Shaping a nanobody against an EfeO-type cupredoxin-like domain

The target is an EfeO-type cupredoxin-like domain-containing protein, and the sequence here may be just one domain of it. Its binding site spans strands and loops that mix aromatic, aliphatic and charged side chains. All structures and binding effects described here are computed, and none is measured.

Target sequence: MIQKMLWIALAAIALLAGNALAQNSGTVTIALAARNSAFDRETITVPAGARVIIHFENRDRIPHNVSVYENGRAVKVIYYGRIINGLQDVQYEFTAPAQPGTHFFRCDLHPRGMIGDFVVE

Starting nanobody: QVQLQESGGGLEQPGGSLRLSCATSGVNLNDYLMGWYRQAPGKQRELVATFVIFGNIFYADFVEGRFTISRDNAKNTVYLQMNGLRPEDTAVYYCHAESQFLDDDDDGDYWGQGTQVTVSS

This is the structural model for those sequences.
Amino acid sequence: MIQKMLWIALAAIALLAGNALAQNSGTVTIALAARNSAFDRETITVPAGARVIIHFENRDRIPHNVSVYENGRAVKVIYYGRIINGLQDVQYEFTAPAQPGTHFFRCDLHPRGMIGDFVVE
Amino acid sequence: QVQLQESGGGLEQPGGSLRLSCATSGVNLNDYLMGWYRQAPGKQRELVATFVIFGNIFYADFVEGRFTISRDNAKNTVYLQMNGLRPEDTAVYYCHAESQFLDDDDDGDYWGQGTQVTVSS
């Protein structure tokens, strides 16, 4: 069963205010935080093929991570982020898919409650 | 229908060992976040060890290499081998399963009844 529960993420997006993008010869730096078992953004947008750096801050006392999957079925992984303990931060680094598409990120310890869209443009 | 049944708890001396078992039915172990939590009197339930997707394993810091999670897919059973037991390991240990996929029918959050582990001082 694929993409059944399609949230309709209508919001086009603050271009500049995204802070999700830093133009640098194909490198994008993303700030992402977890607090109260929720990410501080619902969408990450990156250019196709970009080198992605996610600076992840865990502001909870329980462990979290960030992993990126092809879709919500989580059968094909784009990137596994290592799980970090509470009140720590980490940099994750990977190459975004070469093809535009809408993908999925989550905390693997909270796979149904801590999720968001990972959009490749 | 998903069912989880723990066994193997009991009374042990400091430094001793116990092996907890979680017999499962109605789950494919590869599709679920499967692991162990514990709850001591007056404390919140806390993660001890869990399998995550693709065979990765997380252990809480307090485990300090003393516990090992494993599974037998043919028997649909998850284990927690507990060595070097300490009085602070005294708690009810719960088997936990959570679906790692977004789907429309399975809420994906299941708990066993728990098995008591008591380590005397």
């Amino acid at each position: 069963m694929i993409q059944k529960m399609l949230w309709i993420a209508l919001a086009a997006i603050a271009l500049l205010a995204g802070n999700a993008l830093a133009q640098n010869s194909g490198t994008v730096t993303i700030a992402l935080a977890a607090r109260n078992s929720a990410f501080d953004r619902e969408t990450i947008t990156v250019p196709a093929g970009a080198r992605v750096i996610i600076h992840f801050e865990n502001r909870d006392r329980i462990p979290h991570n960030v992993s990126v999957y092809e879709n919500g079925r989580a059968v094909k992984v784009i990137y596994y982020g290592r799980i970090i303990n509470g009140l720590q931060d980490v940099q994750y680094e990977f190459t975004a898919p070469a093809q535009p598409g809408t993908h999925f990120f989550r905390c693997d310890l909270h796979p149904r409650g801590m999720i968001g869209d990972f959009v490749v443009e | 229908q998903v069912q989880l049944q723990e066994s193997g708890g009991g009374l042990e001396q400091p430094g001793g060992s116990l092996r907890l078992s979680c017999a499962t039915s109605g789950v494919n172990l590869n599709d679920y976040l499967m692991g162990w939590y514990r709850q001591a009197p007056g404390k919140q339930r806390e993660l001890v060890a869990t399998f995550v997707i693709f065979g990765n394993i997380f252990y809480a810091d307090f485990v300090e290499g003393r516990f090992t999670i494993s599974r037998d897919n043919a028997k649909n059973t998850v284990y927690l081998q507990m060595n070097g037991l300490r009085p602070e390991d005294t708690a009810v240990y719960y088997c936990h399963a959570e679906s790692q996929f977004l789907d429309d029918d399975d809420d994906g959050d299941y708990w066993g009844q728990g098995t008591q582990v008591t380590v005397s001082s």

Numbering runs sequentially along each chain, without an antibody scheme. Each candidate is made from the current lead, initially the starting nanobody, and compared with it.

What happens when the binder's CDR3 takes F101G, D107L and G108D? Binding is predicted to weaken greatly. Binder F101 packs against target R73, and both it and D107 form backbone-mediated hydrogen bonds with target R112, whereas all three replacements only graze the target. Glycine may also loosen the loop. New polar contacts elsewhere evidently do not compensate.

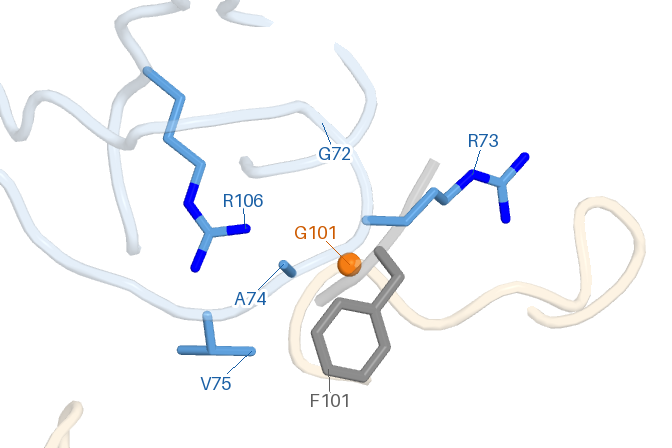
F101G is shown near target G72, R73 and R106, with the old side chain gray, the new one orange and target residues blue. These views use one predicted model apiece and draw its polar contacts as dashes; the text follows the consensus of the predictions, so the two can differ.

How do L33D, E98K and L102D fare? They are predicted to weaken binding sharply. In the lead, L33 rests on target L109, E98 on target P111, and L102 on target G72, F104 and I115. The candidate has no reliable pose. Placing acids against nonpolar surfaces is a plausible cost, though the charge reversal may matter too.

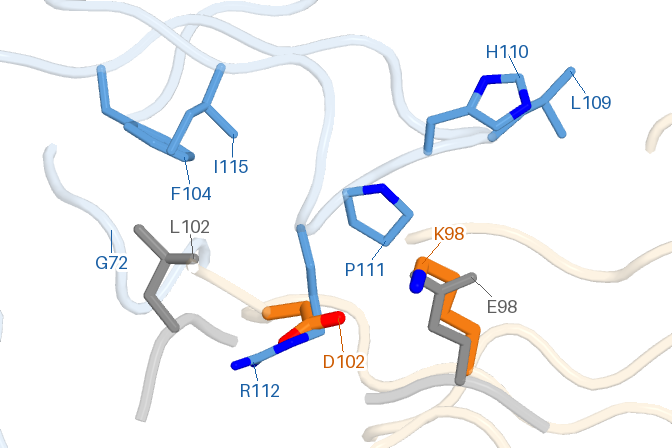
L102D and E98K are laid onto the earlier pose, near target G72, F104, P111 and I115.

What about S99T with F101L? Predicted binding is about the same, and the lead stays. Threonine, like serine, only brushes target P111 and R112. Leucine gives up the packing on target R73 and the hydrogen bond to R112, while binder E98 gains a salt bridge to that same R112. The aromatic ring therefore seems dispensable here.

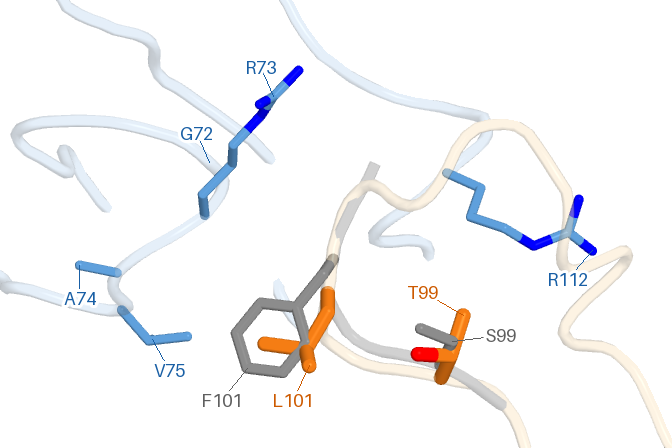
F101L and S99T appear with target R73, V75 and R112.

Does pairing S99R with L102D change things? The pair is predicted to weaken binding by a wide margin. No dependable pose emerges. Arginine adds bulk and positive charge near target R112, and aspartate replaces a leucine lying against target F104 and I115, so either could be responsible.

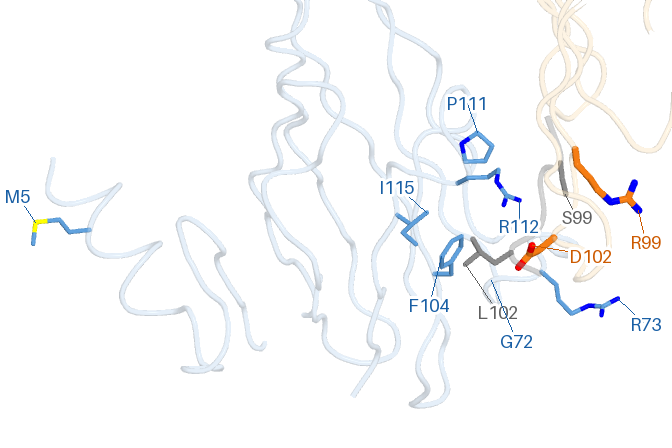
L102D and S99R are shown among target G72, F104, R112 and I115.

In CDR2, what do V52K and I53Y do? Predicted binding weakens greatly. The lead's V52 lightly touches target I83, D108 and L109, while its I53 packs against target Y69 and A74. The larger replacements may not fit, but the candidate's placement is too uncertain to show this.

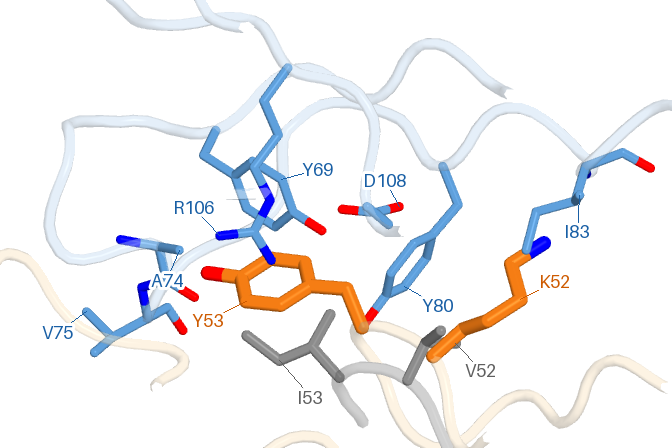
I53Y and V52K are overlaid on the earlier pose beside target Y69, A74, Y80 and D108.

Where do N56D, F58K and L102D take the design? They are expected to weaken binding severely. Binder N56 only grazes target Y80, but binder F58 lies against target P63 and I83. Turning both that ring and L102 into charged residues probably disrupts two separate patches of packing, which would fit the absence of a trustworthy pose.

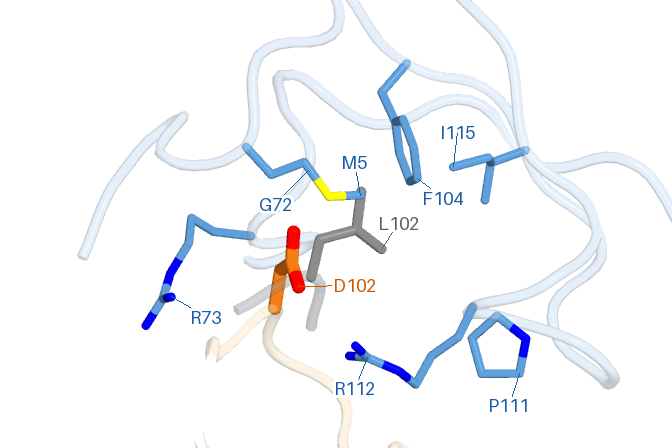
L102D is laid onto the earlier pose near target G72, F104 and I115.

And if F58K and L102D come with Q100L? Binding is again predicted to weaken greatly, and the pose is unresolved. Besides the likely packing losses, leucine cannot make the side-chain hydrogen bond that binder Q100 offers target R106. The three effects cannot be separated.

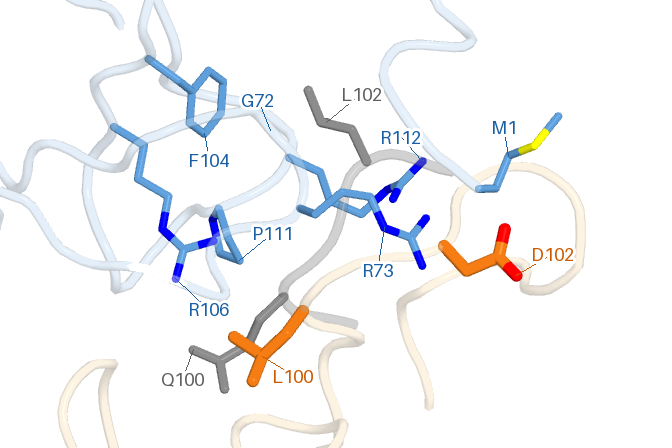
L102D and Q100L are placed on the earlier pose with target G72, F104 and R106.

What follows from V52D, F54L and Q100E? These mutations are predicted to strengthen binding, and all three pass into the new lead. Binder D52 now packs against target Y80 and hydrogen bonds to it, a natural pairing of carboxylate and tyrosine. Binder L54 also settles on Y80, whereas F54 lay on target Y69, V75 and V77. Binder E100 keeps only the backbone hydrogen bond to target R106.

Elsewhere, binder L47 gains contact with target P63, and binder F58 and Y59 with target N85. Binder I53 now lies on Y80 too, while L102 merely brushes target R73. The gain may come from this regrouping around the tyrosine, but no single mutation can claim it.

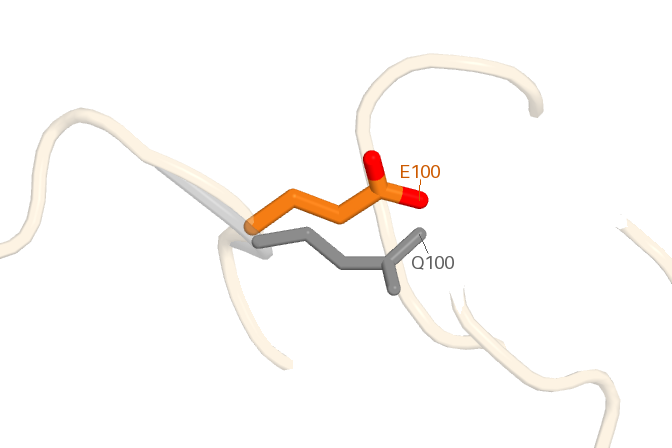
Q100E is shown with the old binder laid onto the new pose.

How does the current lead respond to D52V, L54F and E98L? Its predicted binding weakens, so the mutations are dropped. Valine still packs on target Y80 but cannot hydrogen bond to it, and phenylalanine hardly reaches target V77. Binder L98 packs against target L109 and P111 but lacks glutamate's salt bridge to R112. Nonpolar contact apparently does not repay these losses.

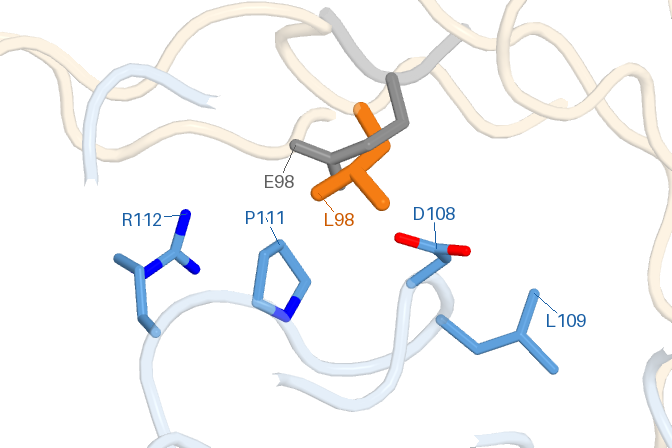
E98L appears beside target D108, L109, P111 and R112.

What is the effect of I53S with D104E? The prediction is much weaker binding, with no well-defined pose. Binder D104 has no stable target contact in the lead, whereas I53 packs against target Y80. Shrinking that isoleucine to a polar serine is the likelier cause, although it is not tested alone.

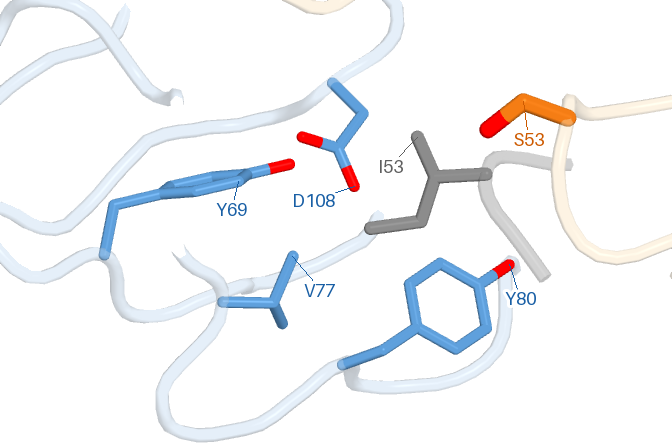
I53S is overlaid on the earlier pose near target Y69, V77, Y80 and D108.

Suppose the mutations are I53F, E98K and L102D? They are predicted to weaken binding greatly. Binder F53 keeps the packing on target Y80 and adds target D108, while D102 loses leucine's faint contact with target R73. Binder K98 still rests on target P111, but the salt bridge to R112 is gone. A positive charge near that arginine is a reasonable suspect.

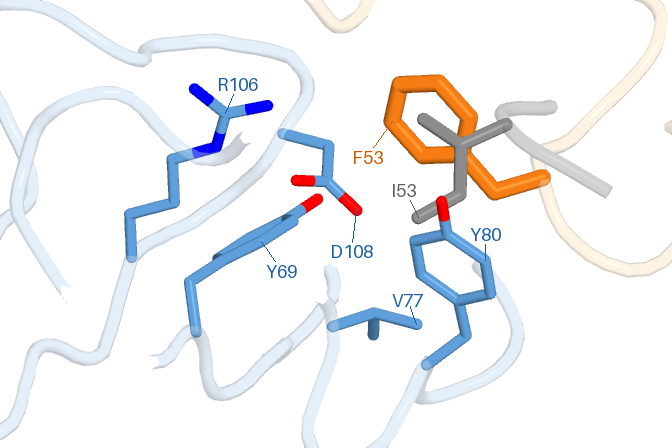
I53F is shown with target Y69, Y80, R106 and D108.

What comes of E100K with L102E? Binding is predicted to strengthen, and both mutations join the lead. Binder K100 retains the backbone hydrogen bond to target R106 despite the charge reversal. Where leucine made slight contact, binder E102 packs on target R73, hydrogen bonds to it backbone to backbone, and forms a salt bridge with target R106. Binder Y59 loses its bond to target N85. Glutamate may reach a partner that the shorter aspartate cannot, but the accompanying mutations differ, so this remains an inference.

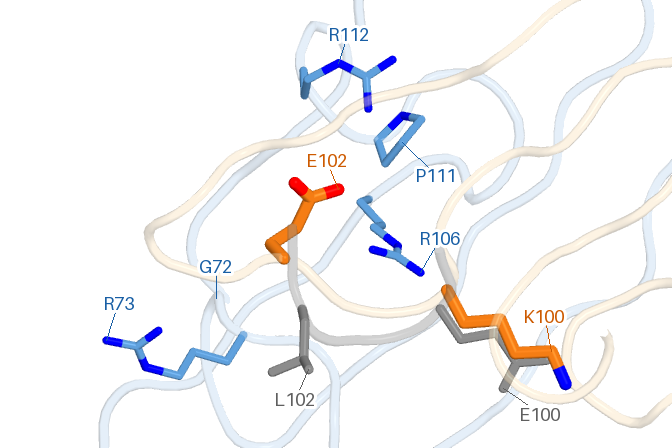
L102E and E100K appear with target G72, R73 and R106.

How do L33K and F58H compare with this lead? They are predicted to weaken binding sharply, and the candidate cannot be placed with confidence. In the lead, L33 packs against target D108, and F58 against target P63, I83 and N85. Histidine is smaller and more polar, and may cover that patch poorly. Any attraction between the lysine and target D108 seems insufficient.

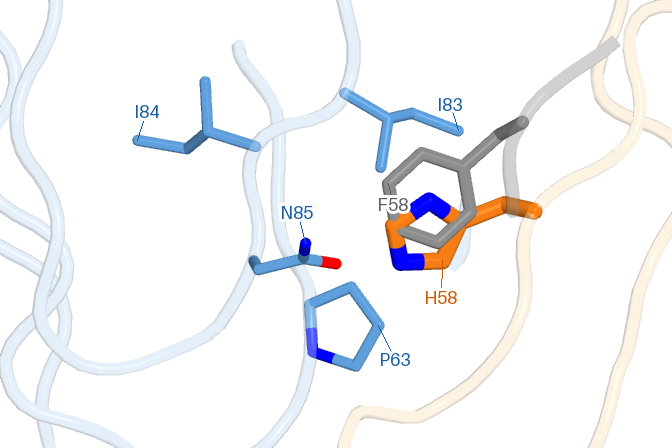
F58H is shown beside target P63, I83, I84 and N85.

What do F58L, E102M and D109L bring? Modelled binding weakens greatly, with no reliable pose. Binder E102 and D109 form salt bridges with target R106 and R112, respectively, which neutral replacements cannot do. Leucine also offers target P63 and I83 less surface than phenylalanine does. Any of these changes could contribute.

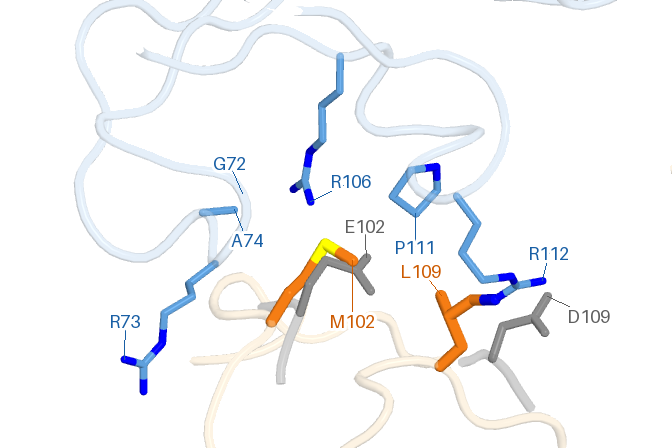
E102M and D109L appear near target R73, R106 and R112.

What happens with L33G and Y59F? Binding is predicted to weaken by a large margin, so the lead stands. Glycine loses the packing on target D108, although binder F59 gains a backbone hydrogen bond to target N85. The pose shifts, contacts with target P63, Q88 and P111 are lost, and binder E98 comes close to the like-charged target D108. This suggests that L33 helps seat the nanobody.

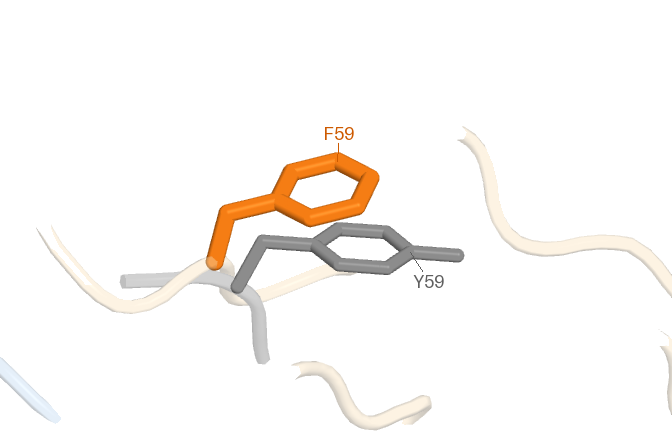
The binder's Y59F mutation is shown in close-up.

The best design carries V52D, F54L, Q100K and L102E relative to the start. It is predicted to bind far more strongly, and its interface is modelled with confidence.

Final nanobody: QVQLQESGGGLEQPGGSLRLSCATSGVNLNDYLMGWYRQAPGKQRELVATFDILGNIFYADFVEGRFTISRDNAKNTVYLQMNGLRPEDTAVYYCHAESKFEDDDDDGDYWGQGTQVTVSS

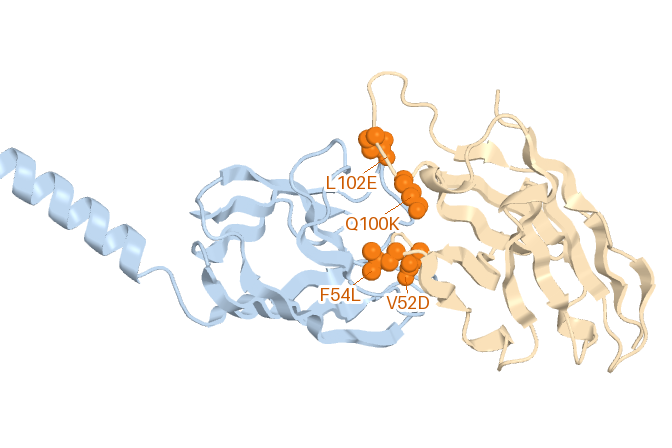
The whole final complex shows the target in pale blue and the binder in pale orange, with side chains that differ from the start as orange spheres.

The predictions favor a binder that surrounds target Y80 with a hydrogen-bonding aspartate at position 52 and aliphatic side chains at 53 and 54. They also favor phenylalanine at binder position 58 against target P63, I83 and N85, with leucine at binder position 33. Framework L47 and D61 add packing and hydrogen bonds.

In CDR3, the predictions favor acids facing the target's arginines: binder E98 and D109 with target R112, binder E102 with target R106, and binder D104 with target R73. Binder position 100 keeps its backbone bond with neutral, acidic or basic side chains, and 101 tolerates leucine in the starting context. The changes to avoid, each seen only alongside other mutations, are replacing binder F58, putting glycine or a charge at 33, serine at 53 or aspartate at 102, and removing the acids at 98, 102 and 109.